The target is a bacterial VOC family protein: MQVSKDSIDLGIIVTDEKAAVGFYRDTLGLEWEGELALPGGRMYRLKCGTTVIKLVKLERTPTAKPEPGGPMRGLGYRYFTISVPDIRGLVAQLEAKGVRPTVPVTEFRPGVTIAMVTDPEGNTIEFLQNT

The starting binder is a nanobody (VHH), with residues numbered sequentially along each chain: QVQLQESGGGLVQTGGSLRLSCKASGRTDSIFFMAWSRQAPGKQREFVASILGIDGSTYYSGSVKGRFTVSRDNAKETVYLQMNDLKPEDSAVYYCAAIVVTPDAGPRDTGKYWGRGTQVTVSS

The predicted pose of the binder on its target:
Amino acid sequence: MQVSKDSIDLGIIVTDEKAAVGFYRDTLGLEWEGELALPGGRMYRLKCGTTVIKLVKLERTPTAKPEPGGPMRGLGYRYFTISVPDIRGLVAQLEAKGVRPTVPVTEFRPGVTIAMVTDPEGNTIEFLQNT
Amino acid sequence: QVQLQESGGGLVQTGGSLRLSCKASGRTDSIFFMAWSRQAPGKQREFVASILGIDGSTYYSGSVKGRFTVSRDNAKETVYLQMNDLKPEDSAVYYCAAIVVTPDAGPRDTGKYWGRGTQVTVSS
Repeated sequence: MQVSKDSIDLGIIVTDEKAAVGFYRDTLGLEWEGELALPGGRMYRLKCGTTVIKLVKLERTPTAKPEPGGPMRGLGYRYFTISVPDIRGLVAQLEAKGVRPTVPVTEFRPGVTIAMVTDPEGNTIEFLQNT
Repeated sequence: QVQLQESGGGLVQTGGSLRLSCKASGRTDSIFFMAWSRQAPGKQREFVASILGIDGSTYYSGSVKGRFTVSRDNAKETVYLQMNDLKPEDSAVYYCAAIVVTPDAGPRDTGKYWGRGTQVTVSS
């Protein structure tokens, strides 16, 4: 298999597209790419480097929810990681905007600092800084 | 929700050994990983070692790698720091920390719990 792009994209099914777009675009500051009508729904696209985060609002909202209790409590896709140059500055800005980390800024191992937050749907995002 | 109690500190001569213990109680099933940090007078608290809850992987700062070993006894809910070949620069208050995943909304400080610390003094 050859890839034509060095990153994958992420699809996130959301119940509240206004809150989701507000979080990814306005709170995280990701680059708005646009929105697209789909059969049975609508996609809102945010760039995170070369990755596209695709927030999908379906006309019929699914009732099944992801397994609760954090990234270590269930099988499947449980979190994704965004590498950042200044994790302490980022988390301070997020806290000022009312986003409370679920895992505080902490040195996980030498030269690797992490934190975790949840998006409006309860999905876990890990931030990571290499030094 | 997690309480940590360190023990095993004391006075030791250069080249000696100590073993610190950190007993965890409360909601220990929510611990993501545990770590040892230390703080000398007038210095910032620094990372020493960590051990992951899920697979027992261990990590060390460069200043202690090869001399210190972190381990866990799951049956006793206890993490150990074996300190060998101690040097005067290892003198500090040693703190145990537990990093907890807090899936419910709560204060930031509920995600990181510290013990009271134990003094290690290495004499010349």

Every structure and effect described here comes from comparing computed models of the complex, and none is measured.

## Design 1: F33L+L52F+G106F

Consider F33L+L52F+G106F, which is predicted to bind worse than the reference, meaning the best design so far, here the starting nanobody. The swaps remove an aromatic ring from CDR1 and add one each to CDR2 and CDR3. Neither binder can be placed reliably on the target, so contacts cannot explain the loss.

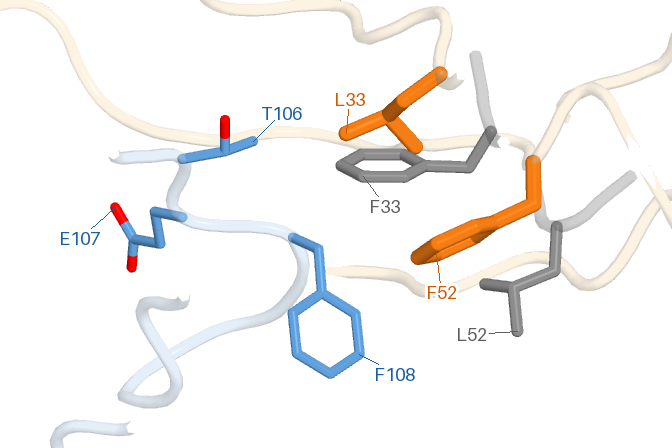
F33L and L52F are shown with target Thr106, Glu107 and Phe108, with old side chains in gray, new ones in orange and target residues in blue. Dashes in these pictures mark polar contacts in a single prediction; some don't hold up in repeat predictions, and the text doesn't count them.

## Design 2: L52M+G106D

L52M+G106D disfavors binding in the model. CDR2 receives a more flexible hydrophobic side chain, while CDR3 trades a glycine for a negative charge. The binding geometry remains uncertain, and both swaps are dropped.

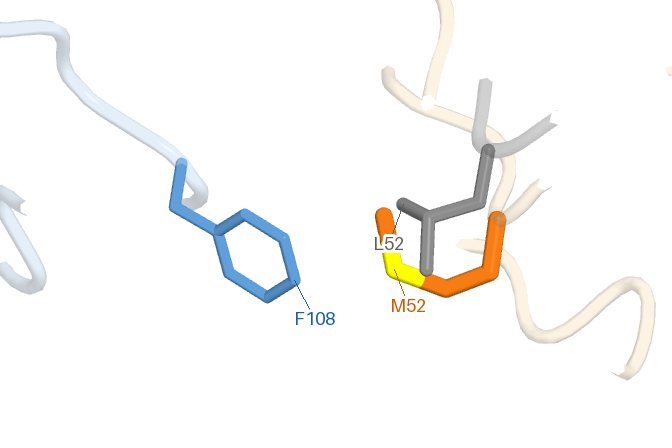
L52M is shown with target Phe108.

## Design 3: F32M

With F32M in CDR1, predicted binding is about level with the reference. Methionine keeps the position hydrophobic without the ring, but with no dependable pose this says little about what the position needs. The binder keeps Phe32.

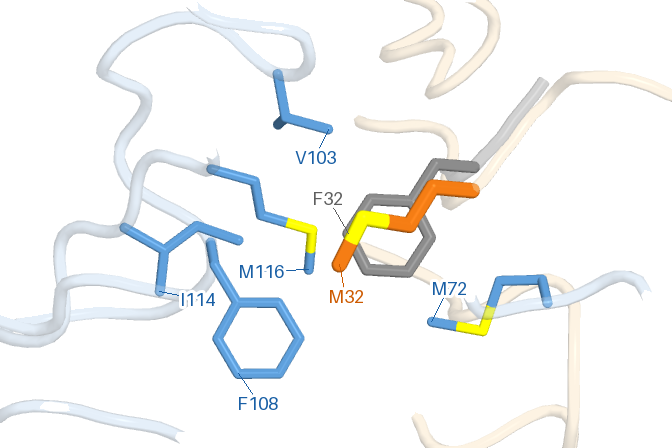
F32M is shown with target Met72, Val103, Phe108, Ile114 and Met116.

## Design 4: P107V+R108T+G111R

The binder with P107V+R108T+G111R is predicted to underperform the reference. CDR3 loses a rigid proline and a flexible glycine, and its arginine effectively moves along the loop. This could alter the loop's shape, though there are no trustworthy contacts to confirm it.

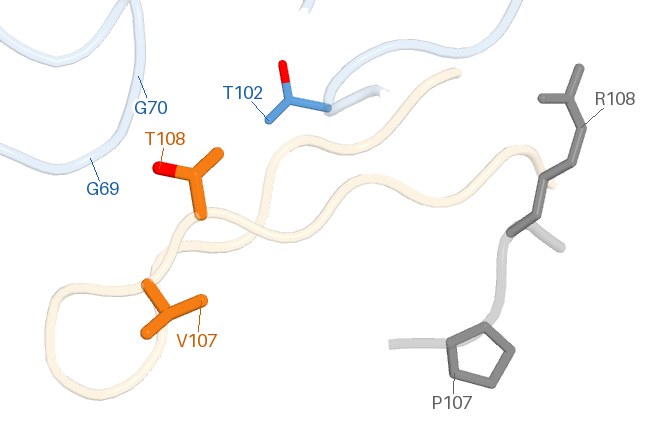
R108T and P107V are shown with target Gly69, Gly70 and Thr102, with the old binder laid onto the new pose.

## Design 5: L52S+I99P+G111S

The L52S+I99P+G111S swaps compromise predicted affinity. Two large aliphatic side chains disappear, and proline restricts the backbone at the base of CDR3. The pose is still unresolved, and no single swap can be blamed.

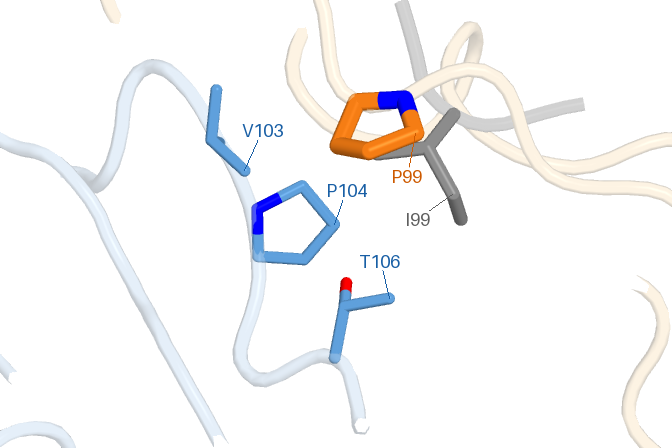
I99P is shown with target Val103, Pro104 and Thr106.

## Design 6: Y59F+G111S

Consider Y59F+G111S, which worsens modelled binding. One swap removes a hydroxyl from CDR2, and the other puts a small polar side chain in CDR3. Without a settled pose, this design alone cannot separate their effects.

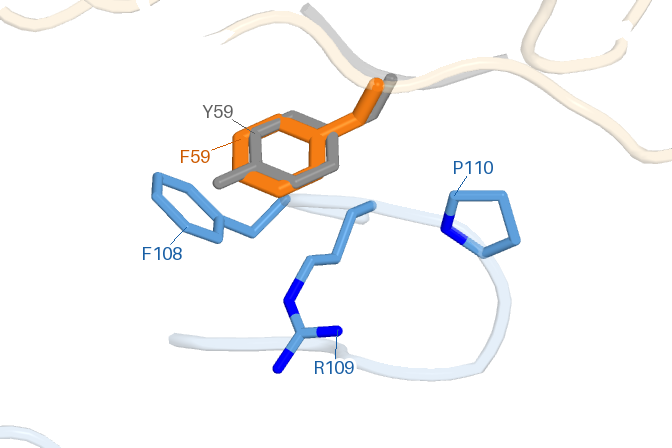
Y59F is shown with target Phe108, Arg109 and Pro110.

## Design 7: S50L+I54F

S50L+I54F within CDR2 is predicted to disfavor binding. Both swaps add hydrophobic bulk, yet the model still finds no convincing placement, so the cause of the loss stays open.

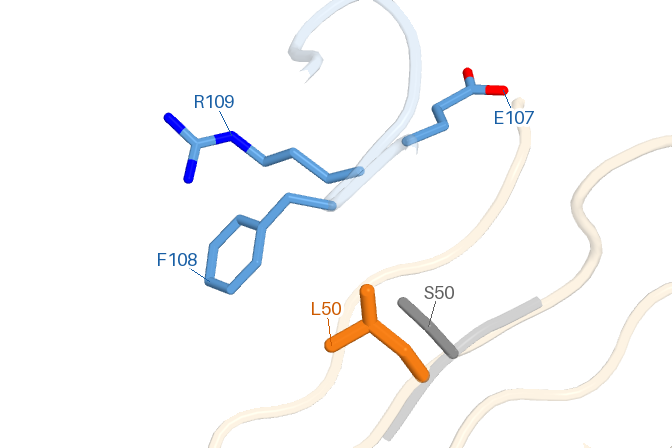
S50L is shown with target Glu107, Phe108 and Arg109.

## Design 8: S50P

With S50P, computed binding is down against the reference, which is still the starting nanobody. Proline removes both a hydroxyl and a backbone hydrogen-bond donor at the start of CDR2. It may distort the strand there, an inference from chemistry alone.

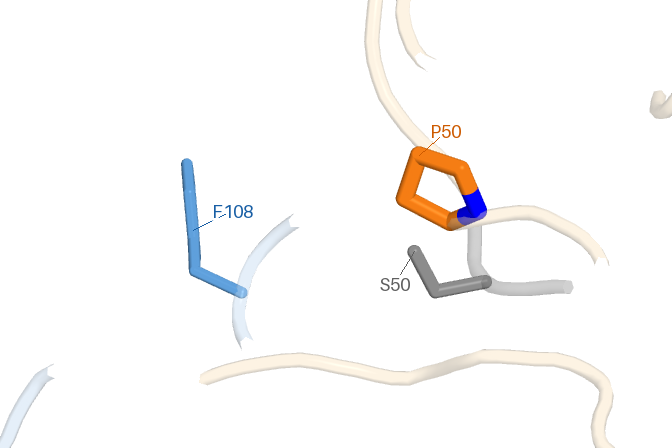
S50P is shown with target Phe108.

## Design 9: Y59F

The binder with Y59F is predicted to outbind the reference and takes its place. A well-defined pose now appears, with binder Phe59 lying against target Phe108 and Arg109. A plain ring may suit the neighboring aromatic ring and the arginine's aliphatic stem better than one bearing a hydroxyl.

Look back at design 6, which differs from this one only by G111S. That swap evidently costs more than Y59F gains.

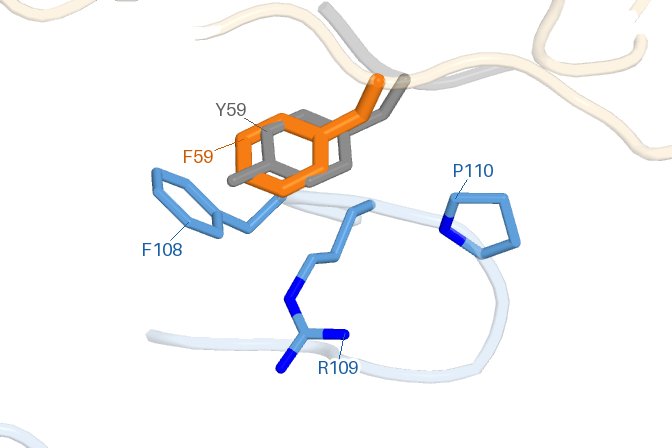
Y59F is shown with target Phe108, Arg109 and Pro110.

## Design 10: S50T+I54F+K112R

The S50T+I54F+K112R swaps leave predicted affinity about the same and are not kept. Binder Thr50 preserves the serine's hydrogen bond to the backbone of target Phe108, and binder Phe54 rests on target Met72 as the isoleucine does.

Binder Lys112 only grazes target Pro104 and Thr106, whereas arginine lies against Pro104 and hydrogen-bonds to the backbone of target Val105. The backbone of binder Ala105 also gains a hydrogen bond to target Arg100. Notice that added contacts need not add up to a better prediction.

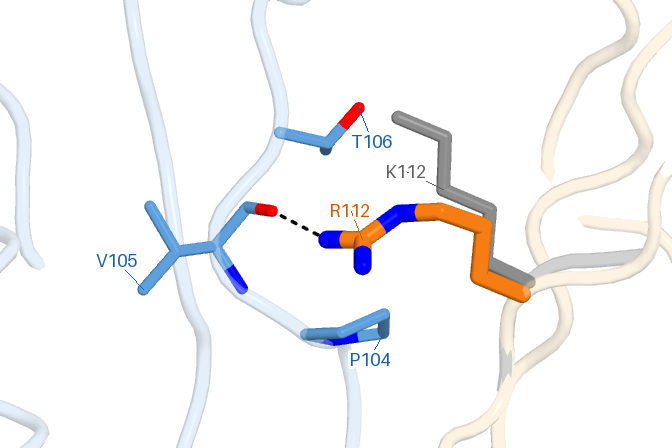
K112R is shown with target Pro104, Val105 and Thr106.

## Design 11: V100L+G111N

Consider V100L+G111N, which sharply worsens predicted binding. In the reference, binder Val100 skims target Thr102, Val103 and Pro104, and binder Gly111 just reaches that same proline. After the swaps, the pose is no longer reliable. Such light contacts hardly explain so large a loss, which may instead reflect a change in CDR3 shape.

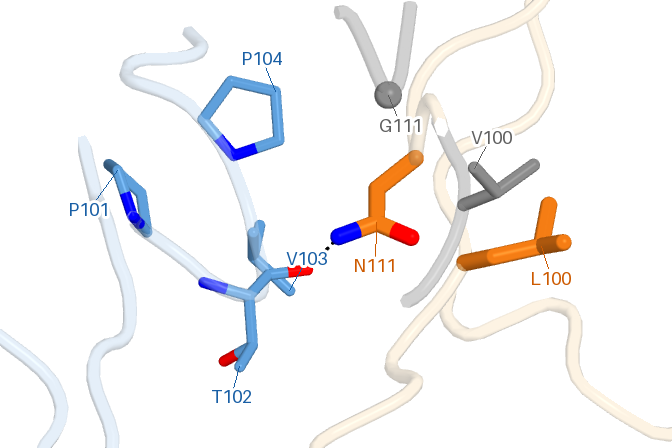
G111N and V100L are shown with target Pro101, Thr102, Val103 and Pro104.

## Design 12: I99V+V101M+G111M

I99V+V101M+G111M within CDR3 strongly disfavors modelled binding. In the reference, binder Ile99 sits against target Pro104 and Thr106, and binder Val101 against target Val103. The new design has no dependable placement. Shortening one side chain and lengthening the other could spoil this fit, but binder Gly111 is also replaced, so the cause is unresolved.

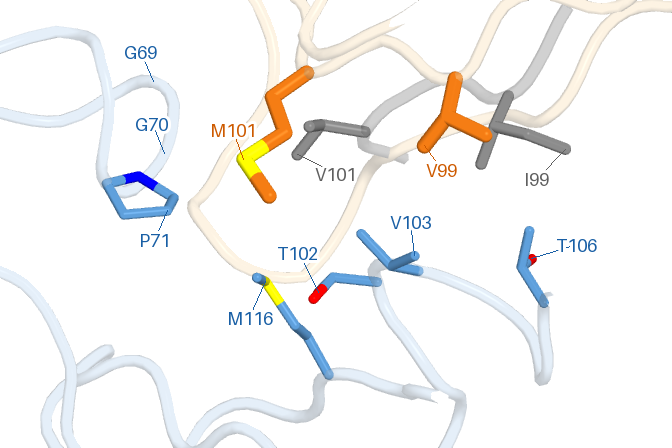
V101M and I99V are shown with target Gly69, Gly70, Pro71, Thr102, Val103, Thr106 and Met116.

## Design 13: V100L

With V100L alone, predicted binding is essentially flat, and the reference stands. Leucine, like valine, only brushes target Thr102, Val103 and Pro104. This points to G111N as the damaging swap in design 11. Perhaps binder position 111 needs glycine's small size or its freedom to adopt unusual backbone angles.

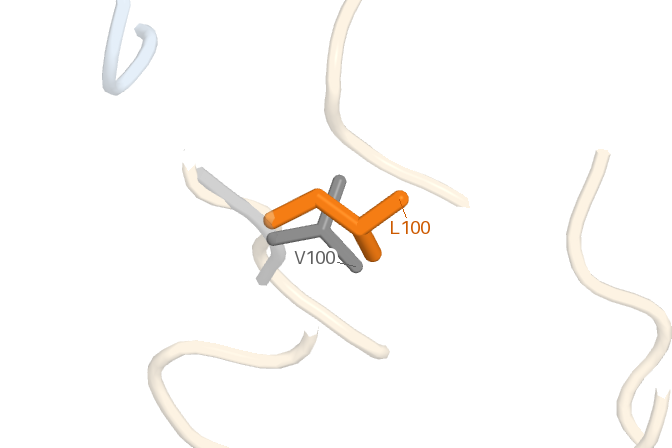
V100L is shown, with no target residue close enough to be drawn.

## Design 14: F33W

The binder with F33W is expected to underperform the reference. Binder Phe33 in CDR1 nestles against target Thr106 and Phe108, and with tryptophan the pose becomes uncertain. The larger double ring probably crowds this spot.

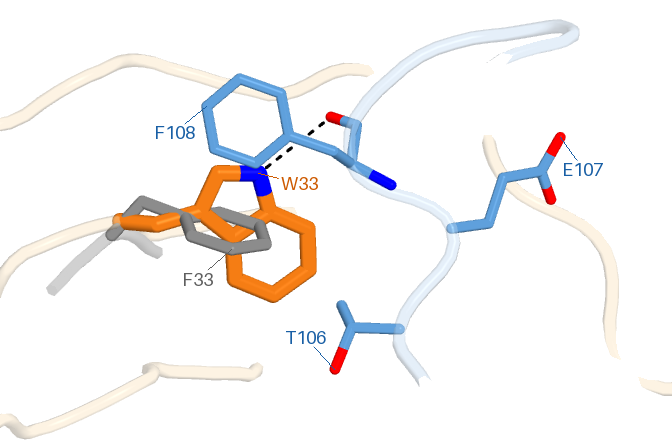
F33W is shown with target Thr106, Glu107 and Phe108.

## Design 15: V100L+A105P

The V100L+A105P swaps greatly boost predicted affinity, and both enter the reference. Binder Leu100 keeps the same faint contacts as valine. Binder Ala105 scarcely reaches target Arg100, whereas Pro105 sits firmly against it. The gain comes despite the loss of a hydrogen bond from binder Thr102 to the backbone of target Thr102.

Since V100L alone is neutral, A105P is the likely source, at least alongside Leu100. Proline offers a nonpolar ring to the long arginine side chain and may also stiffen CDR3 in a suitable shape.

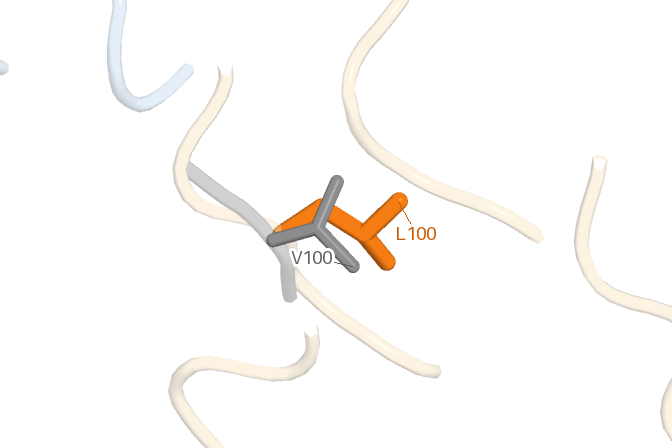
V100L is shown without target residues, as none lies near enough.

## Design 16: S50T+I54F

Consider S50T+I54F, which leaves predicted binding about where it is. As in design 10, threonine retains the hydrogen bond to the backbone of target Phe108, and phenylalanine takes over from isoleucine against target Met72. Each seems to do its predecessor's job, and the pair is not adopted.

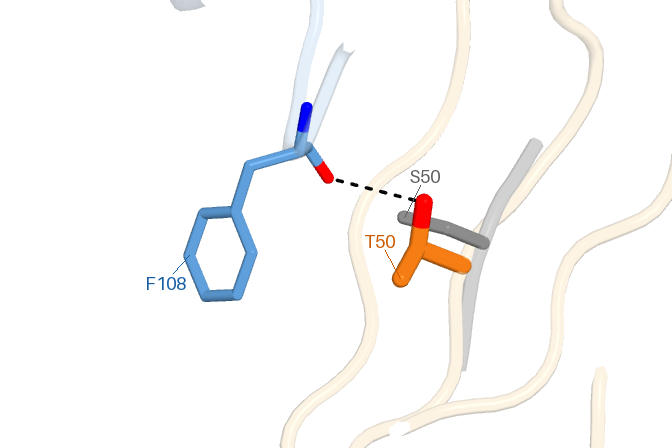
S50T is shown with target Phe108.

## Design 17: L52F+P103G+G106Y

L52F+P103G+G106Y heavily disfavors binding in the model. In the reference, binder Leu52 meets target Phe108, binder Pro103 rests on target Gly69, and binder Gly106 grazes target Arg100. No reliable pose survives the swaps. Losing the proline may loosen CDR3, and either new ring may be too bulky, but these explanations cannot be separated.

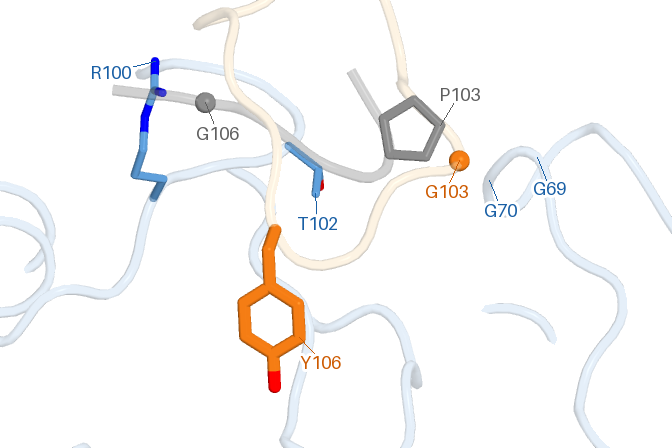
P103G and G106Y are shown with target Gly69, Gly70, Arg100 and Thr102.

## Design 18: F33L+I54F+K112R

With F33L+I54F+K112R, predicted binding is up against the reference, and all three swaps are kept. Binder Leu33 holds the contact with target Phe108 but gives up the one with Thr106. Binder Phe54 replaces isoleucine against target Met72, while binder Phe32 loses its contact with that methionine. Where binder Lys112 only skims target Pro104, Val105 and Thr106, arginine leans on Pro104 and hydrogen-bonds to the Val105 backbone.

It is tempting to credit the arginine, but it makes the same contacts in design 10 without a net gain. F33L or the altered CDR3 background may matter, so the credit belongs to the combination.

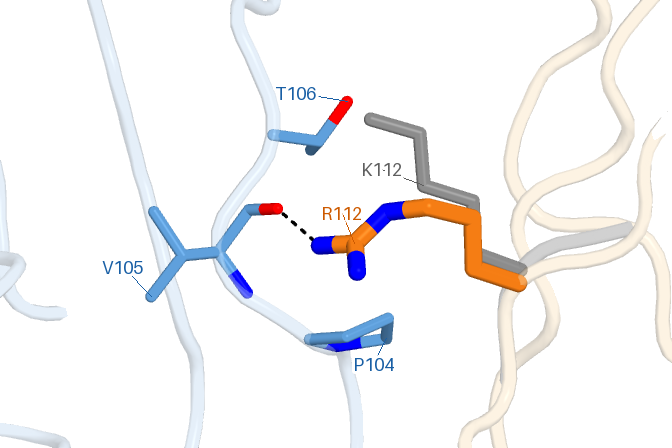
K112R is shown with target Pro104, Val105 and Thr106.

## What the predictions favor

The best design overall carries F33L+I54F+Y59F+V100L+A105P+K112R and is predicted to bind far better than the starting nanobody, in a confidently modelled complex.

Its sequence is: QVQLQESGGGLVQTGGSLRLSCKASGRTDSIFLMAWSRQAPGKQREFVASILGFDGSTFYSGSVKGRFTVSRDNAKETVYLQMNDLKPEDSAVYYCAAILVTPDPGPRDTGRYWGRGTQVTVSS

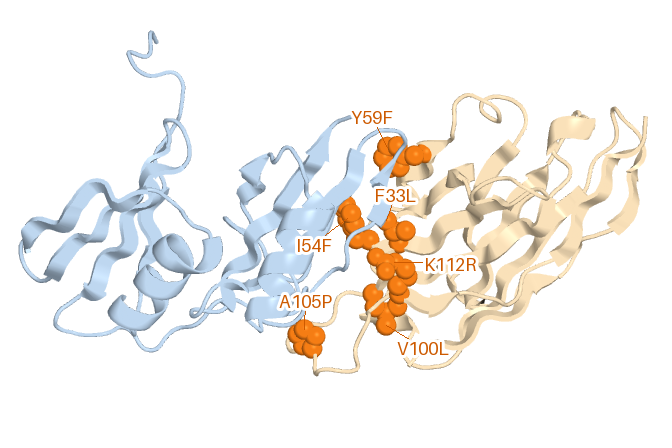
The whole final complex is shown with the target in pale blue, the binder in pale orange and the side chains that differ from the start as orange spheres.

The predictions favor a hydrophobic cluster around target Phe108, made of binder Phe32, Leu33, Leu52 and Phe59. Phenylalanine in place of tyrosine at binder position 59 is the clearest single gain. Binder position 50 suits a small hydroxyl side chain that hydrogen-bonds to the Phe108 backbone. Around this cluster, binder framework residue Phe47 meets target Glu107 and Pro110, and a hydrophobic residue at binder position 54 covers target Met72.

Along the target stretch from Arg100 to Thr106, the models favor aliphatic side chains at binder positions 99 and 101, and prolines at 105 and 107 against target Arg100. Of these, Pro105 has the most direct support. Binder Arg112 and Thr102 add hydrogen bonds to the target backbone, the latter through its own backbone, while binder Pro103 rests on target Gly69.

On the binder, the predictions argue against proline at position 50, tryptophan at 33 and replacement of Gly111. Every design that changes Leu52, Ile99 or Gly106 also fares worse, although always with other swaps present, so keeping those residues is a more tentative preference.